Stepwise edits to a minibinder against a bacterial cobalamin-binding protein

The starting design is a 67-residue minibinder with three helices. Modelling finds no reliable placement for it on its target, a bacterial cobalamin-binding protein.

Target sequence: MNTRKIRCVLGMLASDKHSKGIRTLARIFRDHGLEVVYLGEHNTARQLASVAVSEDADFVGVSFSTGDYVRRVQELIDALRDVGGGEIAVVAGGLIHPEDVPTLEAMGVAGVFGPGSDKPQILEFIDRTFAPAPASEPNA

Starting design: SYLDIFREIFARLRRARSEEELEETAALFRRVLAEAARTEPETDVDWWEHQFELSLEYMRYLLRKRQ

The predicted pose of the binder on its target:
């Protein structure tokens, strides 16, 4: 049985107005059993993407405190493709307005968690989306 | 319980119709959060603080957009 942990990179691409929030998320994810590579604030899309590839992350979680997140998410998706990480998922959170969720999903964002997001719901989404398939024995 | 109090504060935040009401709700939240941090260690005050700050910023956006 292989019980590989889900691995993620967490960081912010924009203003660091509430870095305590993304630090709290890192703790929550670690307590839930994820491996978390925490990059904090002031990252470029290329920096997050490069670390995600080198760490073999299942997803990059990005938190926003400013309103230009649609453009920033597109830059991250493009950076991931550029560095060979096009299969690595993006999960976006923070100050995401509900009316922008369909746009982010259409861009390929795997999950969007805006203001007032429910902690159990986020964790259930993470498990459902990134948990390895049940350790199935190879079938004959 | 602090959970019920937080939920009511978030409901009050969503009903706010002015920046003054937002700031009054924020002041209330901060007082209750400080009490929870001191008296109920199992309450995830960091998570509640983060979610409140996000919700407050979104409500500020909604109020400004209506102008």
């Amino acid at each position: 049985m292989n019980t590989r942990k889900i691995r993620c990179v967490l960081g912010m691409l924009a203003s660091d107005k509430h870095s305590k929030g993304i630090r709290t998320l890192a703790r929550i994810f670690r307590d839930h059993g994820l491996e978390v590579v925490y990059l904090g604030e002031h990252n470029t899309a290329r920096q997050l993407a490069s670390v995600a590839v080198s760490e073999d992350a299942d997803f990059v979680g990005v938190s926003f405190s400013t309103g230009d997140y649609v453009r920033r998410v597109q830059e991250l998706i493009d950076a991931l493709r550029d560095v060979g990480g096009g299969e690595i998922a993006v999960v976006a959170g923070g100050l995401i307005h509900p009316e922008d969720v369909p746009t982010l999903e259409a861009m390929g964002v795997a999950g969007v968690f805006g203001p007032g997001s429910d902690k159990p719901q986020i964790l259930e989404f993470i498990d459902r989306t990134f948990a390895p398939a049940p350790a199935s024995e190879p079938n004959a | 319980s602090y959970l019920d109090i937080f939920r009511e504060i978030f409901a009050r935040l969503r009903r706010a119709r002015s920046e003054e009401e937002l700031e009054e709700t924020a002041a209330l939240f901060r007082r209750v959060l400080a009490e929870a941090a001191r008296t109920e260690p199992e309450t995830d005050v960091d998570w509640w603080e983060h979610q409140f700050e996000l919700s407050l910023e979104y409500m500020r956006y909604l109020l400004r957009k209506r102008q």

Every structure and binding outcome here is computed, with no measured affinity behind it. Each step applies one or two swaps to the incumbent, the best design so far, and is judged against it. Swapped residues always belong to the binder.

Step 1. Glu53→Ser replaces an acid on helix 3 with a small polar residue. With the starting pose uncertain, Glu53 has no assignable partners. Predicted affinity stays about level, and the starting design remains the incumbent. Ser53 forms no lasting contact with the target, so removing this charge alone seems to offer little.

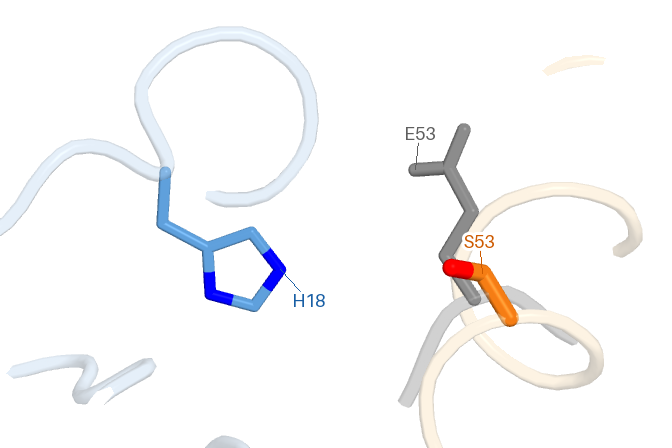
Glu53→Ser with target His18, showing the old side chain in gray, the new one in orange and the target in blue. Throughout, dashed lines are the polar contacts of just the one model drawn; some don't hold up in repeat predictions, and the text doesn't count them.

Step 2. His50→Arg and Gln51→Leu alter neighbours on helix 3, neither with defined contacts in the starting design. The predicted effect is negative, and both are dropped. The variant also lacks a reliable pose. One swap adds a long positive side chain and the other removes a hydrogen-bonding amide, but there are no contacts to show which matters.

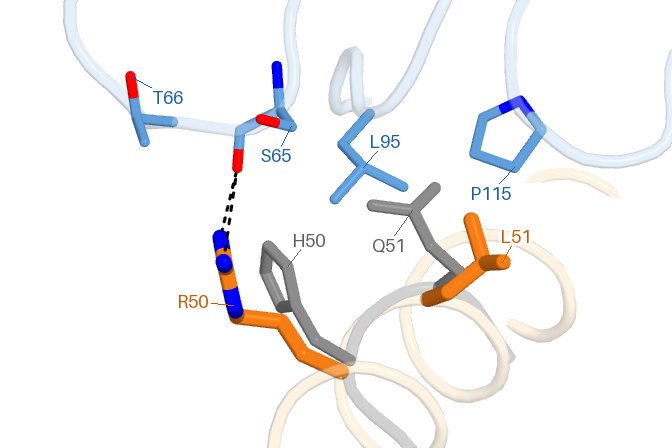
His50→Arg and Gln51→Leu with target Ser65, Thr66, Leu95 and Pro115, the old binder overlaid on the new pose.

Step 3. Leu54→Tyr puts a larger, hydroxyl-bearing ring on helix 3, in place of a leucine whose partners are undefined. Predicted affinity falls, so leucine stays. Placement on the target remains uncertain. The position may be unsuited to aromatic bulk, though without a pose that is only a guess.

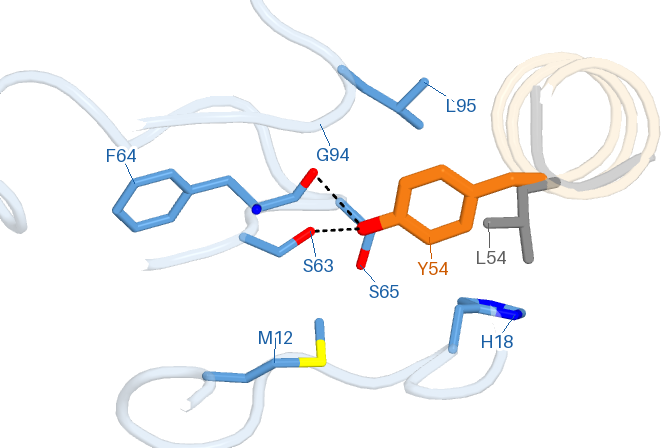
Leu54→Tyr with target His18, Phe64, Ser65, Gly94 and Leu95, the old binder overlaid on the new pose.

Step 4. Arg38→Glu on helix 2 and Glu57→Lys on helix 3 reverse two charges, again at positions without established contacts. The pair is predicted to strengthen binding, and the variant becomes the incumbent. The binder now has a defined pose, with Lys57 lying against target Leu95 and Glu38 making no steady target contact. Lysine's long hydrocarbon stem can cover a leucine while its charged tip stays in water. That makes Lys57 the more obvious candidate, but the two swaps are not tested apart and neither can take the credit.

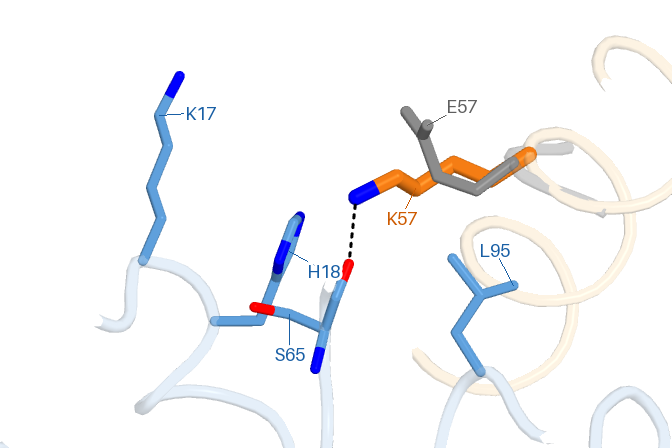
Glu57→Lys with target Lys17, His18, Ser65 and Leu95.

Step 5. Ala26→Arg adds a long, basic side chain on helix 2, where alanine has no regular contact with the target. Predicted affinity rises, and Arg26 is carried forward with Glu38 and Lys57. The arginine finds no target partner either, but binder Leu3 and Trp48 now rest against target Asp118. The benefit appears indirect, perhaps through overall charge or a small shift in how the helices sit.

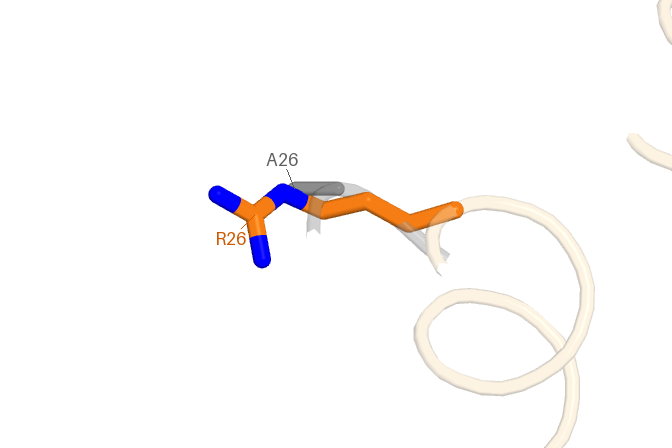
Ala26→Arg, with no target residue close enough to draw.

Step 6. Asp46→Arg and Gln51→Glu both fall on helix 3. Asp46 only grazes target Lys20 and Thr24, while Gln51 nestles against target Gly116 and Ser117 and hydrogen-bonds to their backbone. Predicted affinity falls sharply, and the incumbent stands. The variant has no dependable pose. Glutamate cannot donate hydrogen bonds as glutamine does, and its charge is costly to bury. Arg46 might also be repelled by target Lys20, so either swap could contribute.

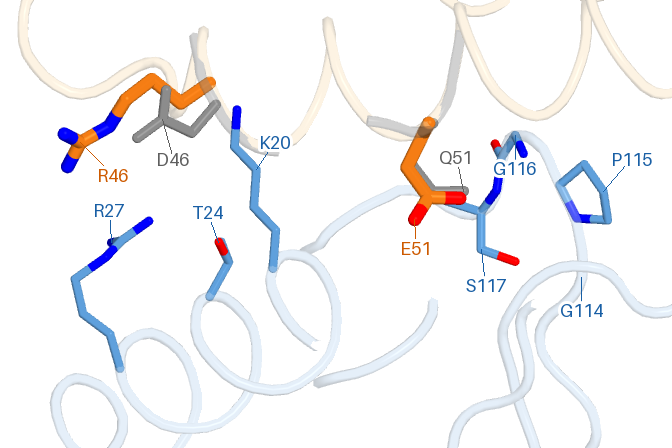
Asp46→Arg and Gln51→Glu overlaid on the earlier pose, with target Lys20, Thr24, Arg27, Gly116 and Ser117.

Step 7. Leu62→Glu places an acid late in helix 3, where leucine makes no consistent target contact. The variant is expected to be a weaker binder and is set aside. Glu62 lies close to target Glu99, and repulsion between the two acids is the likely cause. A position need not touch the target for its charge to matter.

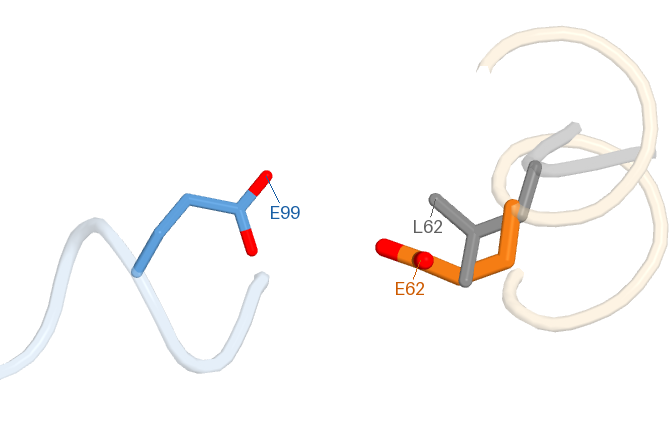
Leu62→Glu with target Glu99.

Step 8. Tyr58→Pro replaces a helix 3 ring that leans on target His97 and Pro98 and hydrogen-bonds to target Glu99. The predicted effect is strongly negative, and tyrosine is retained. The binder can no longer be placed with confidence. Proline lacks the backbone hydrogen that a helix uses for its internal bonds, so this far into the helix it probably distorts the segment facing the target.

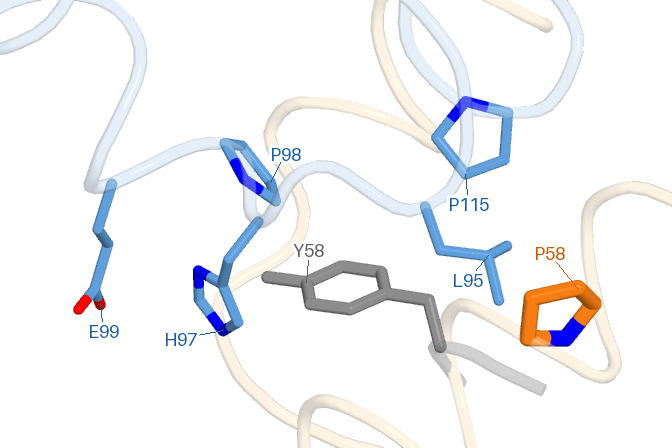
Tyr58→Pro with target His97, Pro98, Glu99 and Pro115.

Step 9. Leu3→Phe on helix 1 comes with Tyr61→Glu on helix 3. Leu3 sits against target Asp118 and Pro120, and Tyr61 against target His97. Together the swaps are predicted to weaken binding greatly, and neither is kept. No clear pose survives. Phenylalanine may be too bulky for the leucine's place, while Glu61 gives up a ring and adds an acid in the region of target Glu99. Their shares of the loss cannot be separated.

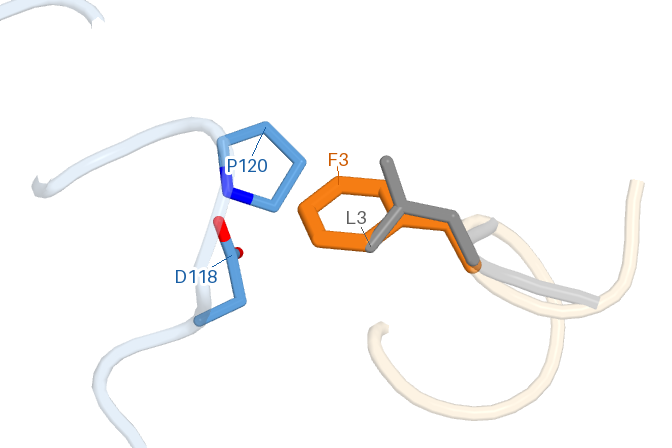
Leu3→Phe overlaid on the earlier pose, with target Asp118 and Pro120.

Step 10. Tyr61→His exchanges the ring touching target His97 for a smaller, more polar one. Predicted affinity is essentially unchanged, and the incumbent keeps tyrosine. His61 still lies against target His97, which suggests that either flat ring serves and that the tyrosine hydroxyl is dispensable.

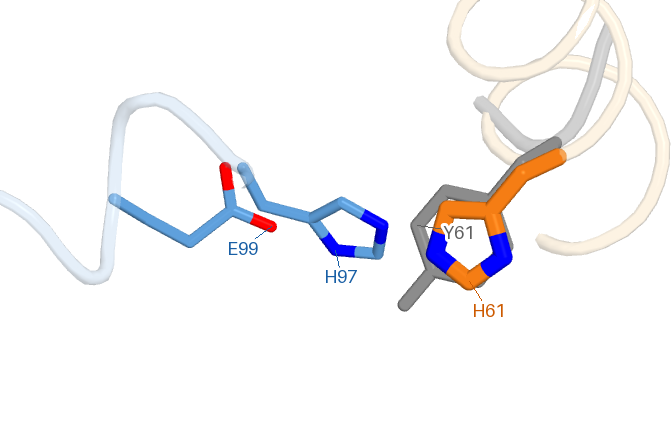
Tyr61→His with target His97 and Glu99.

Step 11. Leu54→Gln and Tyr58→Asn put two amides one turn apart on helix 3. Leu54 covers target Gly94, Leu95 and Pro115, and Tyr58 meets target His97, Pro98 and Glu99. The result is expected to be a much weaker binder and is discarded. Its position on the target is unresolved. A plausible reading is that polar amides cover this largely nonpolar loop surface poorly, although neither swap is isolated.

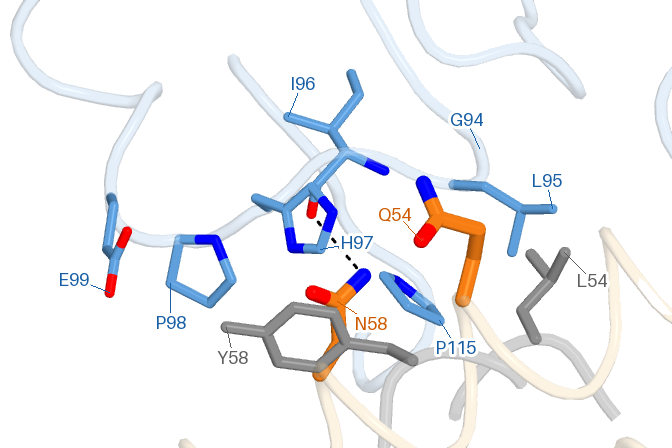
Leu54→Gln and Tyr58→Asn with target Gly94 through Glu99 and Pro115.

Step 12. Leu3→Trp enlarges the residue touching target Asp118 and Pro120, and Trp47→Asp puts a short acid on helix 3. Trp47 contacts target Thr24, Leu25, Ile28, Lys119 and Ile122, and hydrogen-bonds to the backbone of target Ser117. Predicted affinity falls steeply, leaving the incumbent in place. The variant has no trustworthy pose. Aspartate is a poor match for such a hydrophobic site, which could explain the loss, but crowding by Trp3 may also play a part.

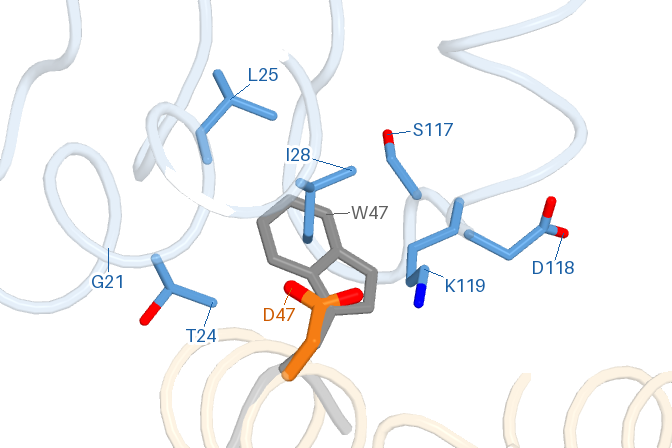
Trp47→Asp overlaid on the earlier pose, with target Thr24, Leu25, Ile28, Ser117 and Lys119.

Step 13. Leu54→Phe and Lys57→Ala change two residues that share target Leu95, with Leu54 also reaching target Gly94 and Pro115. The predicted effect is large and negative, so both swaps are rejected. Modelling no longer settles on a pose. The rigid ring may fit the loops less well than leucine, and alanine removes both the reach and the charge of the lysine gained in step 4. This pair alone cannot apportion the loss.

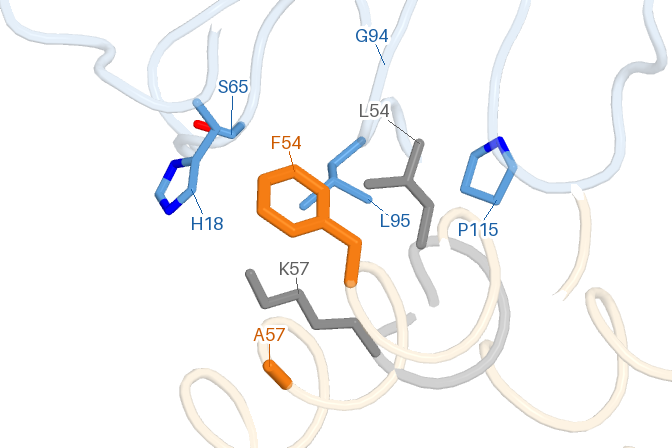
Leu54→Phe and Lys57→Ala with target His18, Ser65, Gly94, Leu95 and Pro115.

Step 14. Trp47→Gly removes the side chain that lies among target Thr24, Leu25, Ile28, Lys119 and Ile122 and bonds to the target's Ser117 backbone. This single swap is predicted to weaken binding severely and is not adopted. The defined pose disappears. Trp47 probably acts as an anchor, combining a broad nonpolar face with a hydrogen-bond donor, though glycine's flexibility may also loosen the helix.

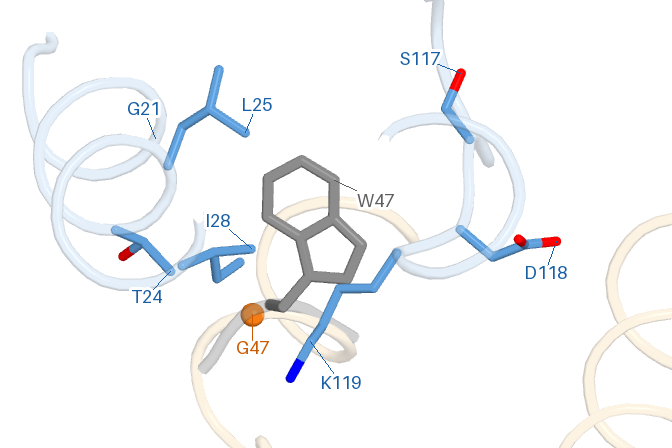
Trp47→Gly overlaid on the earlier pose, with target Thr24, Leu25, Ile28, Ser117 and Lys119.

Step 15. Glu42→Pro changes the start of helix 3, where glutamate has no persistent target contact. Predicted affinity rises substantially, and this variant is the new incumbent. Pro42 makes no steady contact itself, but the interface shifts. Binder Thr43 now rests on target Arg27, binder Asp44 loses its salt bridge to that arginine, and binder Trp48 leaves target Asp118. Proline is well tolerated in a helix's first turn, unlike the interior position of step 8, and may stiffen the approach to Trp47. The contact changes alone do not explain so large a gain.

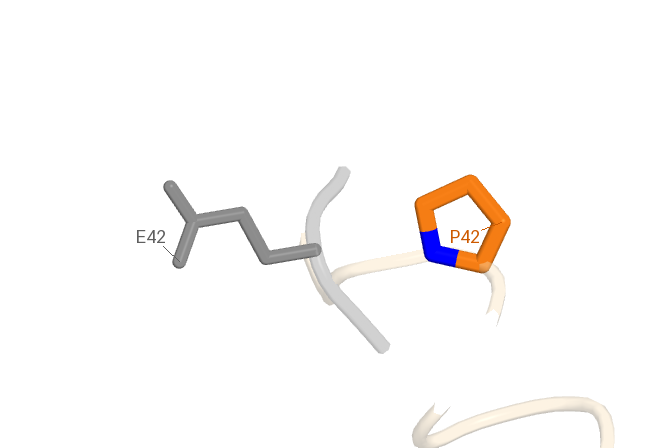
Glu42→Pro, with the old binder overlaid on the new pose and no target residue near enough to draw.

Step 16. Leu54→Phe and Tyr58→Leu effectively move an aromatic ring one turn along helix 3. Leu54 touches target Gly94, Leu95 and Pro115, while Tyr58 touches target His97 and Pro98 and bonds to Glu99. The variant is expected to be a weaker binder, and the incumbent holds. Phe54 keeps the leucine's partners and adds target Ser65. Leu58 keeps target His97 and Pro98 and adds Pro115, but loses the hydrogen bond. Touching more residues evidently does not guarantee a better fit.

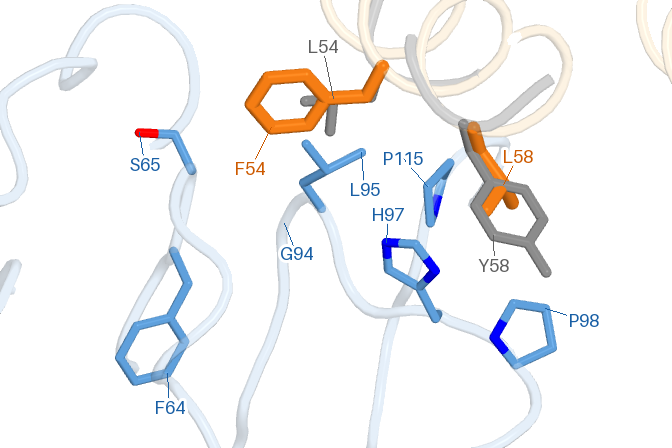
Leu54→Phe and Tyr58→Leu with target Ser65, Gly94, Leu95, His97, Pro98 and Pro115.

Step 17. Tyr58→Leu now comes alone, replacing the ring that meets target His97, Pro98 and Glu99. The predicted effect is about neutral, so Tyr58 stays. Leu58 lies against target His97, Pro98 and Pro115, suggesting that the hydrogen bond to Glu99 is either minor or offset by the new nonpolar contact. The comparison points to Phe54 as the likely liability in step 16, in keeping with the result for tyrosine at that position in step 3.

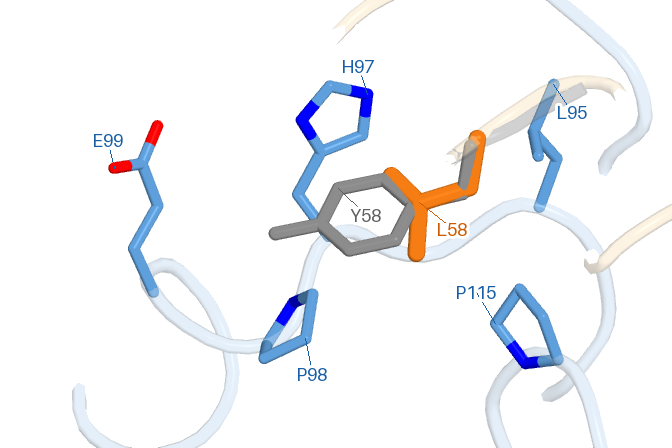
Tyr58→Leu with target His97, Pro98, Glu99 and Pro115.

Step 18. Arg7→His shortens a helix 1 residue that forms a salt bridge with target Asp118. The swap is predicted to weaken binding, and arginine is kept. His7 still reaches Asp118, but through a hydrogen bond. Histidine is mostly uncharged near neutral pH, so the lost charge attraction probably accounts for the difference.

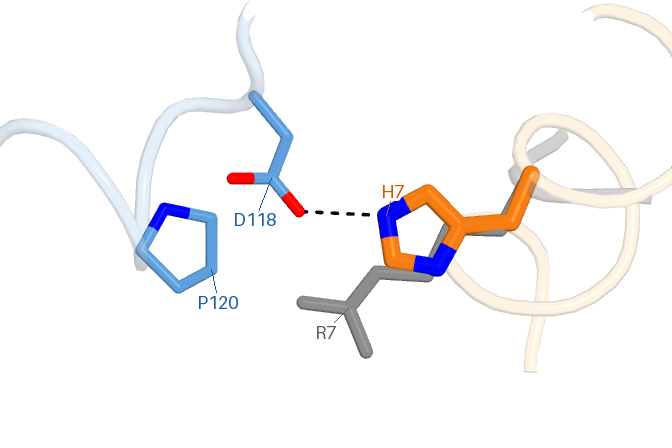
Arg7→His with target Asp118 and Pro120.

Step 19. Arg7→Tyr is combined with Trp47→Asp. Arg7 pairs with target Asp118, and Trp47 sits among target Thr24, Leu25, Ile28 and Ile122 while bonding to the Ser117 backbone. Predicted affinity falls by a wide margin, and the incumbent is unchanged. The variant cannot be reliably positioned. Losing both a charge pair and the presumed anchor is a likely explanation, consistent with the single swaps in steps 14 and 18.

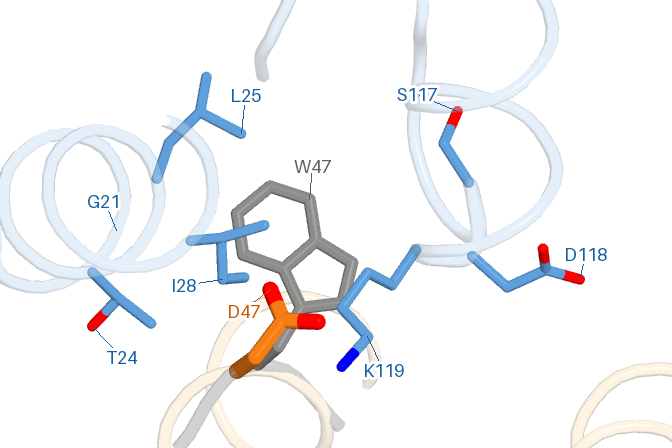
Trp47→Asp overlaid on the earlier pose, with target Thr24, Leu25, Ile28, Ser117 and Asp118.

The best design overall is the incumbent from step 15, which carries Ala26→Arg, Arg38→Glu, Glu42→Pro and Glu57→Lys. It is expected to be a much stronger binder than the starting design, and its interface is modelled with confidence.

Final design: SYLDIFREIFARLRRARSEEELEETRALFRRVLAEAAETEPPTDVDWWEHQFELSLKYMRYLLRKRQ

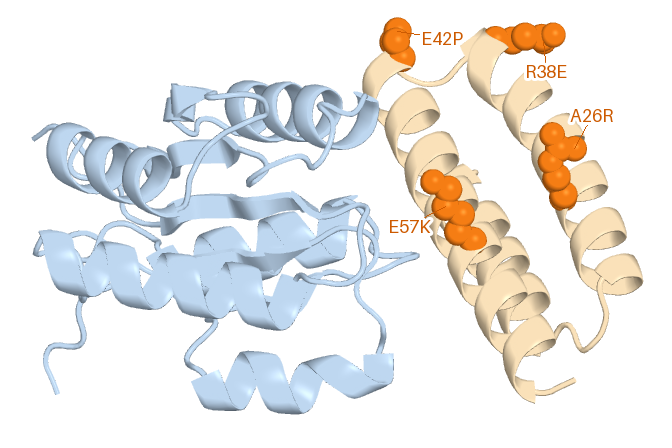
The final complex, with the target in pale blue, the binder in pale orange and the side chains that differ from the start as orange spheres.

For this target, the predictions favor an interface carried mainly by one face of binder helix 3. Position 47 calls for a large aromatic residue, with tryptophan fitting among target Thr24, Leu25, Ile28 and Ile122 and bonding to the Ser117 backbone. Neutral polar side chains suit the neighbouring loop, where binder Gln51 bonds to the backbone of target Gly116 and Ser117, and binder Ser55 to that of Gly116. Leucine is favored at 54, over target Gly94, Leu95 and Pro115, with binder Lys57 alongside. Further along there is more latitude: tyrosine or leucine at 58 and tyrosine or histidine at 61 serve about equally against the target's His97 region.

Helix 1 supports this face, with a positive Arg7 favored opposite target Asp118 and Leu3 lying on target Asp118 and Pro120. The final model also places binder Phe10 on target Gly116, binder Thr43 on target Arg27 and binder His50 on target Gly21, and it pairs binder Asp44 with target Lys119, although none of these is tested singly. Away from direct contact, the predictions favor proline at 42 and arginine at 26. They argue against a small residue at 47, an aromatic ring at 54, polar amides at 54 and 58 together, proline deep within helix 3, and an acid close to target Glu99.